The target was a bacterial DNA polymerase beta, possibly a single domain of the protein, and the binder was a 65-residue minibinder.

Target sequence: MVADSIGIKAKYDQEVPVYPDQKTLEEICRKVVETAHPLRIILFGSAARGEMHQDSDVDILVLIPEGTHRLHTAMDLHQAMLDVNAEVAVDFVVAWPSQLEKHGASPYLIYRDVLREGMELYNAAA

Starting design: MMTREEAHALLKTIVKEIARELGADPKEERELLAFIDRYPGDRFAKRSKAAKESFVKRLVRYLPR

In silico complex, binder last:
């Protein structure tokens, strides 16, 4: 298994990841897709920048069709996440395409972060 | 240290205050309050105070004016 020492490697692993691992991100995306049927799912914020800390939330923008009820969608997503065994808190931002376009450079810095540094996790048109 | 019931009460107070300031639709306010009641309090207990407040503040921003 390990060429060196299991204890040393295990300690390094314990200190390193504040990122959700790929398996956790995949489970989150699967849950979001089946719950909200989004146009896109975009990881942003500290997780997308590689700057997550132990207390950081995973920030996920969920783009839904124009006119879809954003509050109901956000509540459904948080309810659905109760079934996901995630070690990190997920913070959803539910938006329409028009909001992302309108606020991409505006005082709503969250949309600017999405457009500049977001990592697309899912796209229904792909 | 905050109990589950204290966390729910705090979150509901924040919802009511912001909804009043925004002139939110009473039906949607009631739906958000009911959602908070059924969200497991132990999930809130694990989150920092700031994260609990951010959770509610993001949800209330969806309330229509």
């Amino acid at each position: 298994m390990v060429a060196d020492s299991i204890g040393i490697k295990a300690k390094y692993d314990q200190e390193v990841p504040v990122y959700p691992d790929q398996k956790t991100l995949e489970e989150i995306c699967r849950k979001v897709v089946e719950t909200a049927h989004p146009l896109r799912i975009i990881l942003f914020g500290s997780a997308a920048r590689g700057e997550m800390h132990q207390d950081s939330d995973v920030d996920i923008l969920v783009l839904i069709p124009e006119g879809t009820h954003r509050l109901h969608t956000a509540m459904d997503l948080h309810q659905a996440m109760l079934d996901v065994n995630a070690e990190v808190a997920v913070d959803f931002v539910v938006a329409w395409p028009s909001q992302l376009e309108k606020h991409g450079a505006s005082p709503y810095l969250i949309y600017r972060d999405v457009l500049r540094e977001g990592m697309e996790l899912y796209n229904a048109a792909a | 240290m905050m109990t589950r019931e204290e966390a729910h009460a705090l979150l509901k107070t924040i919802v009511k205050e912001i909804a009043r300031e925004l002139g939110a639709d009473p039906k949607e306010e009631r739906e958000l309050l009911a959602f908070i009641d059924r969200y497991p309090g132990d999930r809130f207990a694990k989150r920092s105070k700031a994260a609990k407040e951010s959770f509610v503040k993001r949800l209330v921003r969806y309330l229509p004016r």

The site combined a helical face of the target, including Arg70, Leu71, Ala74, Met75, His78 and Leu82, with an acidic patch formed by loop residue Asp57 and strand residues Asp59 and Asp91. All structures and binding effects described here were predicted by computation, not measured in a laboratory. Each step made one or two swaps in the binder and was compared with the running best, initially the starting design.

## Step 1: F35Y/L59A

The binder's Phe35, in helix 2, packed against the target's Met75 and His78, while its Leu59, in helix 4, grazed Leu71, Ala74 and His78. With F35Y/L59A, predicted binding was weaker. The variant could not be placed reliably, and either the added hydroxyl or the lost hydrophobic bulk could have been responsible.

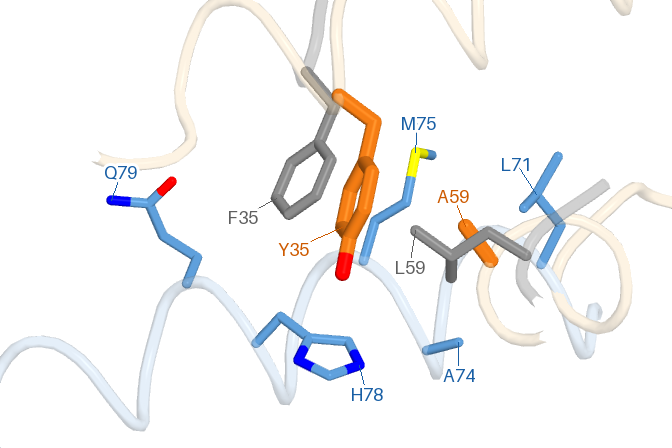
F35Y/L59A is overlaid on the earlier pose, with old side chains gray, new ones orange and target residues, including Leu71, Met75 and His78, blue. The close-ups each come from a single predicted structure, whose polar contacts are dashed; only those that persist from model to model count as bonds in the text.

## Step 2: E28M/Y62I

Glu28, in binder helix 2, hydrogen-bonded to the target's His69. Tyr62, in helix 4, lay against target residues Arg70, Leu71, Ala74 and Val94 and hydrogen-bonded to the Val94 backbone. E28M/Y62I was predicted to impair binding. No dependable pose emerged; both swaps removed hydrogen-bonding groups, but their effects could not be separated.

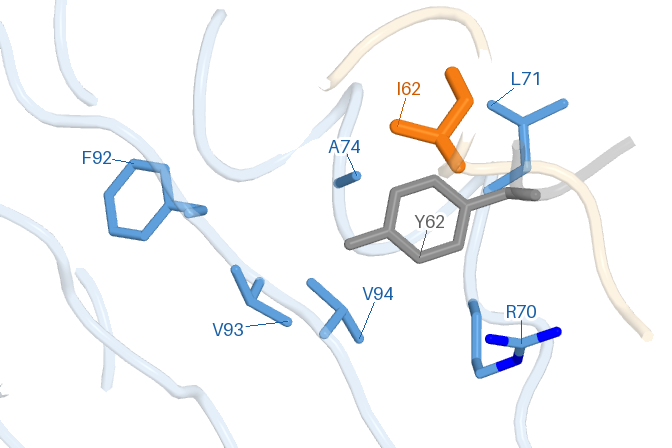
Y62I is superimposed on the earlier pose near target Arg70, Leu71, Ala74 and Val94.

## Step 3: E28H/R58Y

E28H/R58Y replaced the binder's partner for His69 together with Arg58, in helix 4, which formed salt bridges with the target's Asp59 and Asp91. The pair was expected to hurt binding. The binding mode became uncertain. Losing a positive charge beside the aspartates was a plausible cause, although His28 may have contributed.

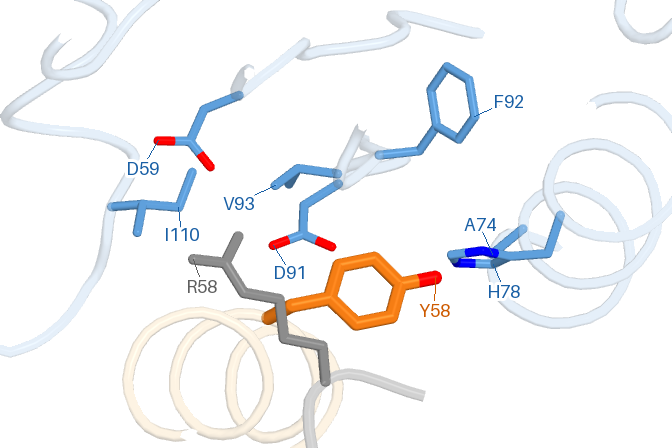
R58Y is shown with target Asp59, Asp91 and Val93.

## Step 4: R58L

R58L changed only the arginine that bridged to the target's Asp59 and Asp91. It was predicted to weaken binding, and left no trustworthy pose. Leucine, like tyrosine, cannot pair with a carboxylate by charge, suggesting that this position needed a cation.

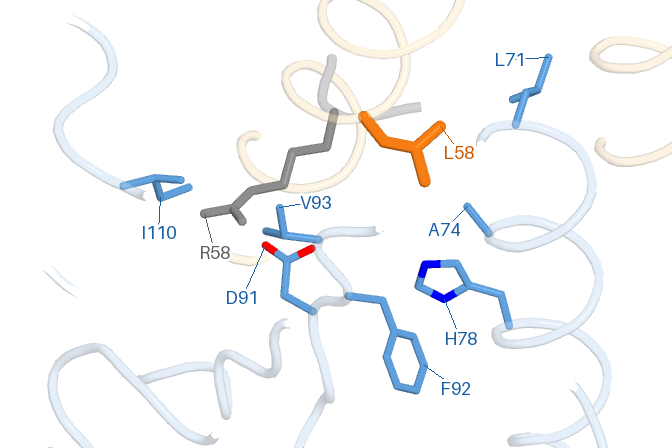
R58L is overlaid on the earlier pose beside target Asp91 and Val93.

## Step 5: Y62W

Y62W enlarged the ring that rested on the target's Arg70, Leu71, Ala74 and Val94. Predicted binding was weaker, and the binder's placement was unresolved. The indole may have been too bulky for this spot.

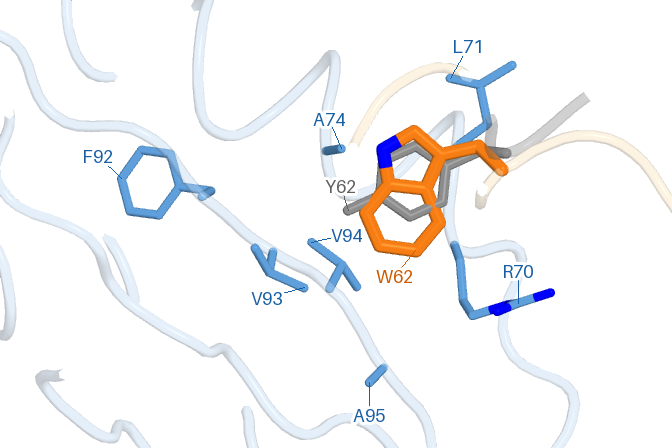
Y62W is shown among target Arg70, Leu71, Ala74 and Val94.

## Step 6: Y62A

Y62A removed the same ring, along with the hydroxyl that reached the target's Val94 backbone. The swap was predicted to be tolerated, with little change, and was not retained. Ala62 still packed on the target's Arg70 and Leu71, and the binder's Arg58 gained contact with target Val93. The tyrosine therefore seemed dispensable.

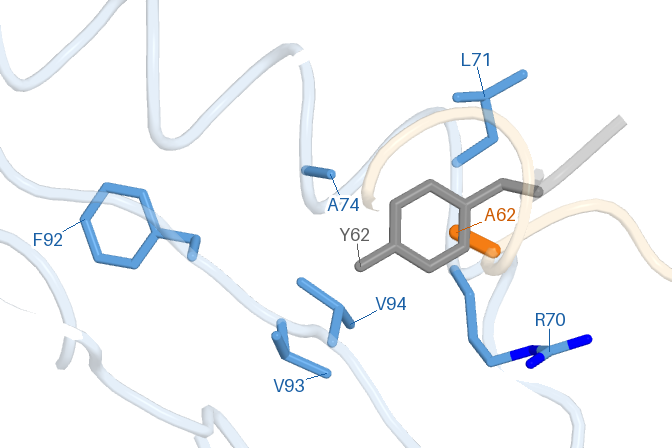
Y62A is shown near target Arg70, Leu71 and Val93.

## Step 7: F35Y

F35Y, now alone, added a hydroxyl to the ring lying on the target's Met75 and His78. This was predicted to be damaging, and no convincing pose was found. Burying a polar group probably carried a cost, which could explain step 1 without implicating L59A.

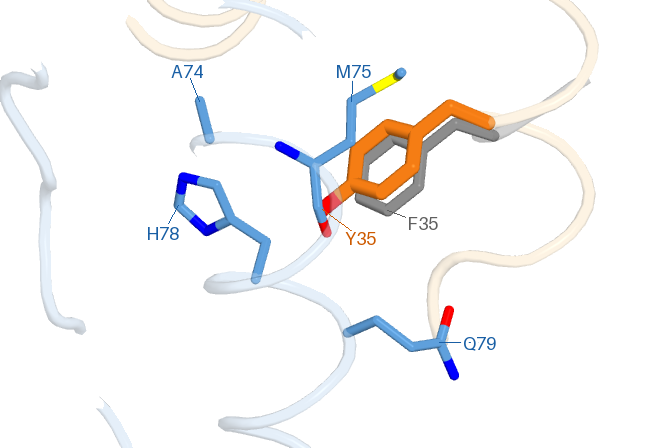
F35Y is superimposed on the earlier pose beside target Met75 and His78.

## Step 8: L63M

Leu63, in the loop after binder helix 4, only brushed the target's Leu71. L63M was predicted to improve binding and became the running best. Met63 packed against Leu71, probably because its longer, flexible chain could reach it, and the binder's Arg58 picked up target Val93.

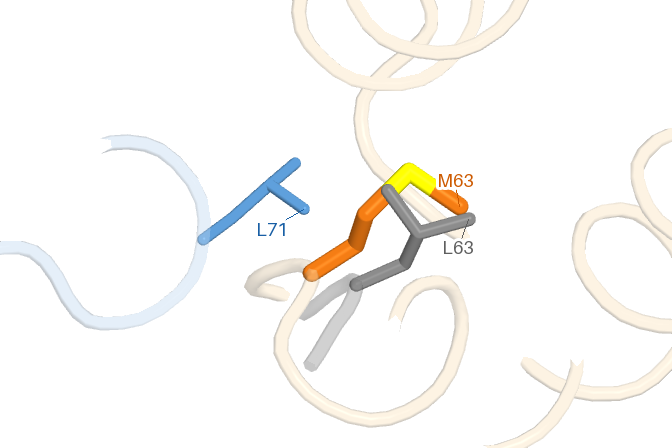
L63M is shown with target Leu71.

## Step 9: R43L

Arg43, in binder helix 3, had touched the target's Leu82 at the start but held no consistent contact in the running best. With R43L, predicted binding was much weaker, and the pose could not be established. The contacts did not explain so large a loss.

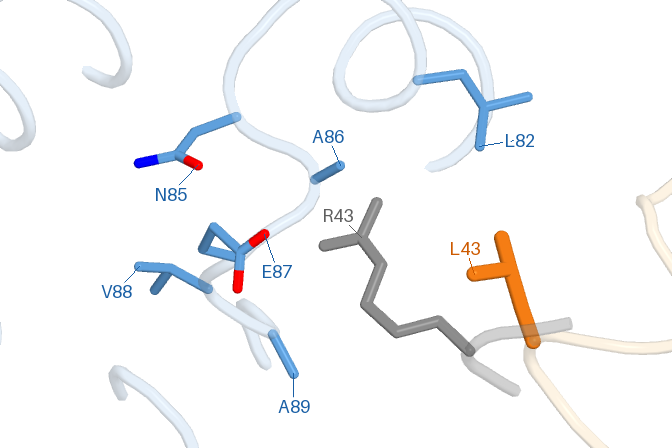
R43L is overlaid on the earlier pose near target Leu82 and Ala89.

## Step 10: L32H

Leu32, in binder helix 2, made only glancing contact with the target's Leu71 and Met75. L32H was predicted to impair binding severely. No reliable complex was obtained. A polar imidazole may have suited neither these greasy neighbours nor the binder's own core.

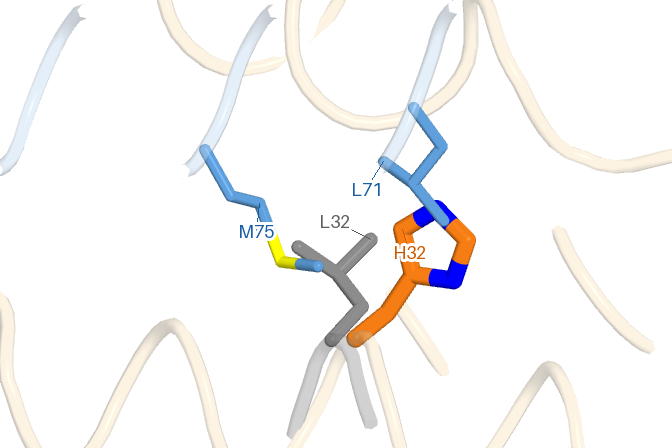
L32H is laid over the earlier pose beside target Leu71 and Met75.

## Step 11: L59M

The binder's Leu59 by now packed on the target's Leu71. L59M was predicted to strengthen binding and was carried forward. Met59 kept that contact and extended to target Ala74, Met75 and His78, suggesting that an unbranched chain fitted the helical face more fully.

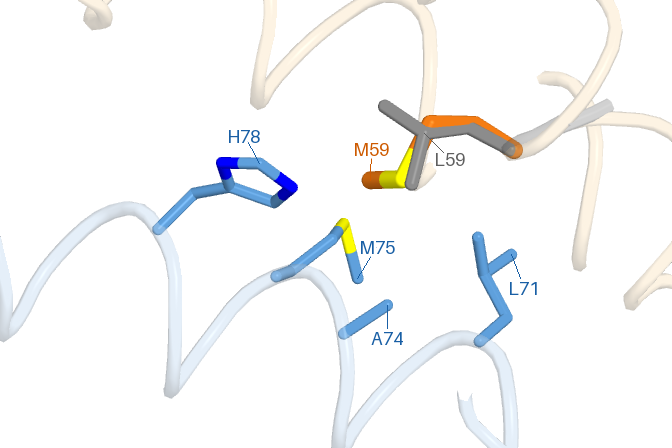
L59M is shown against target Leu71, Ala74, Met75 and His78.

## Step 12: F35L

F35L exchanged the ring, then resting on the target's Met75, for an aliphatic side chain. It was expected to hurt binding badly, and the binder had no well-defined placement. Together with F35Y, this suggested that the position needed both an aromatic shape and a nonpolar tip.

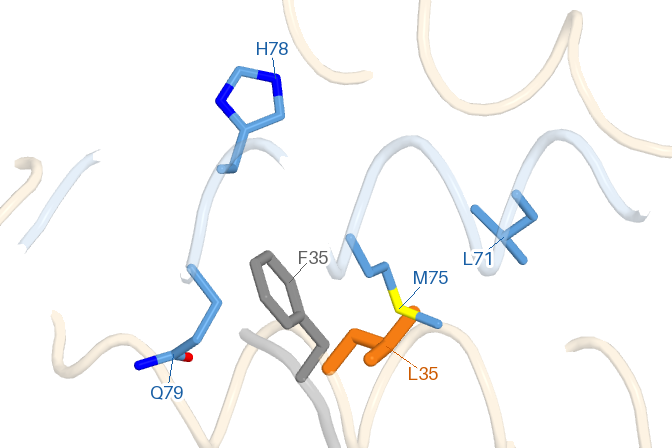
F35L is overlaid on the earlier pose near target Met75 and His78.

## Step 13: E28S/S54K

The binder's Glu28 hydrogen-bonded to the target's His69 and packed on Leu71, whereas Ser54, in helix 4, had no lasting contact. E28S/S54K was predicted to be advantageous and became the running best. Ser28 scarcely touched Leu71, while Lys54 formed a salt bridge with target Asp91. Added positive charge at the acidic patch was an attractive explanation, but neither swap was tested alone.

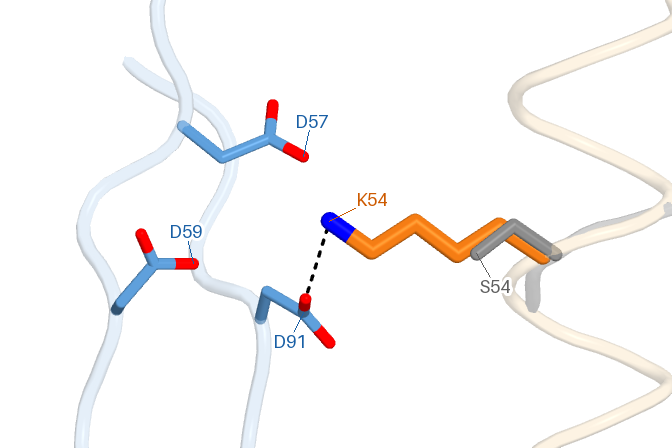
S54K is shown with target Asp57, Asp59 and Asp91.

## Step 14: Y62A

Y62A was repeated in the updated binder, where Tyr62 still contacted the target's Arg70, Leu71, Ala74 and Val94. This time predicted binding was stronger, and the swap was kept. Ala62 packed on Arg70 and Leu71 and formed a backbone-to-backbone hydrogen bond with Leu71. Elsewhere, binder Leu32 gained packing on target Met75, Lys54 gained packing on Asp91, and Arg58 gained a salt bridge to Asp59. The small residue may have let the binder settle closer, a benefit that apparently depended on swaps adopted since step 6.

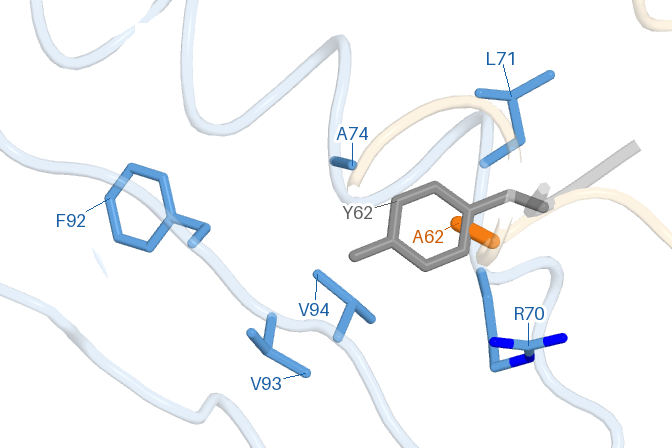
Y62A is shown beside target Arg70, Leu71 and Val94.

## Step 15: A51Q/R61D

In binder helix 4, Ala51 had no regular partner, and Arg61 hydrogen-bonded through its backbone to the target's Arg70. A51Q/R61D left predicted binding essentially unchanged and was not adopted. Gln51 hydrogen-bonded to target Asp57 and the Asp55 backbone, Asp61 added a salt bridge to Arg70, and binder Lys54 packed on Asp57. The new polar contacts may only have repaid the cost of displacing water.

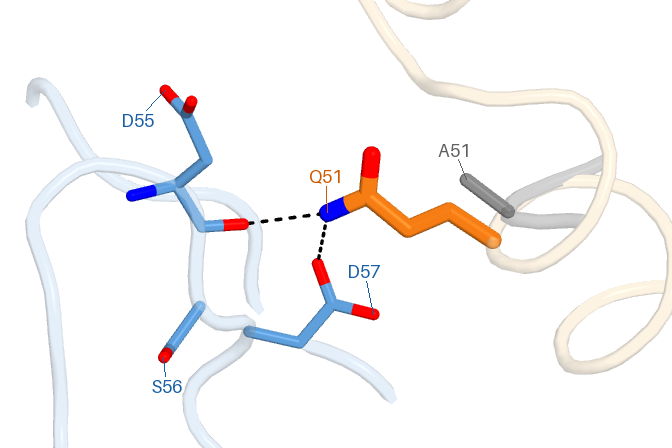
A51Q is shown with target Asp55, Ser56 and Asp57.

## Step 16: R61D

R61D alone reversed the charge of the residue whose backbone bonded to the target's Arg70. It was predicted to be neutral, so the running best stood. The backbone bond persisted and the salt bridge reappeared, evidently adding little.

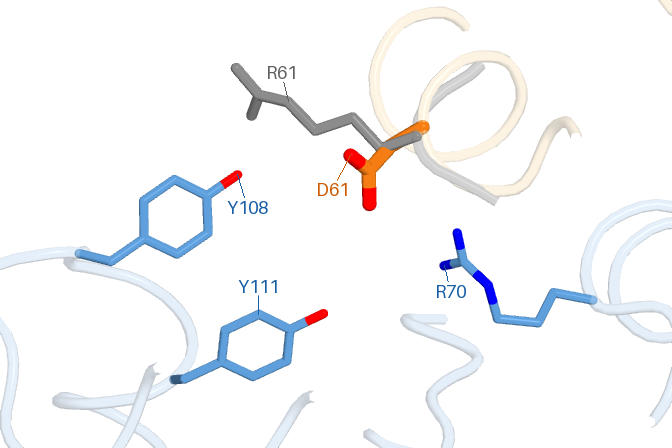
R61D is shown with target Arg70, Tyr108 and Tyr111.

## The resulting design

The best design overall came from step 14 and carried E28S/S54K/L59M/Y62A/L63M. Its predicted binding was far stronger than that of the starting design, and its interface was modelled with confidence.

Final design: MMTREEAHALLKTIVKEIARELGADPKSERELLAFIDRYPGDRFAKRSKAAKEKFVKRMVRAMPR

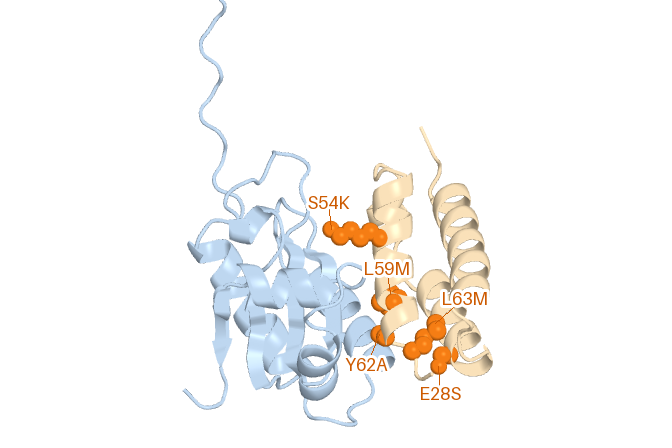
The final complex is shown with the target pale blue, the binder pale orange and side chains that differ from the start as orange spheres.

## What the predictions favored

Against the target's helical face, the predictions favored nonpolar side chains of particular shapes: Phe35 on Met75 and His78, Leu32 on Met75, Met59 spanning Leu71 to His78, and Met63 on Leu71. With the other swaps in place, position 62 did best as alanine, with its backbone bonded to the target's Leu71. The binder's Glu31, Tyr39, Pro40 and Phe55 also contacted this face but were never varied.

At the acidic patch, the predictions favored positive charge. The binder's Arg58 paired with Asp59 and Asp91, Lys54 (introduced together with Ser28) finally paired with Asp57 and Asp59, and the untested Arg47 paired with Asp57. Binder Arg43, which ended up packed on the target's Leu82 and bonded to its backbone, also appeared worth keeping.

The predictions disfavored tyrosine or leucine at binder position 35, histidine at 32, leucine at 43 or 58, and tryptophan at 62. Extra polar contacts from positions 51 and 61 brought no predicted gain.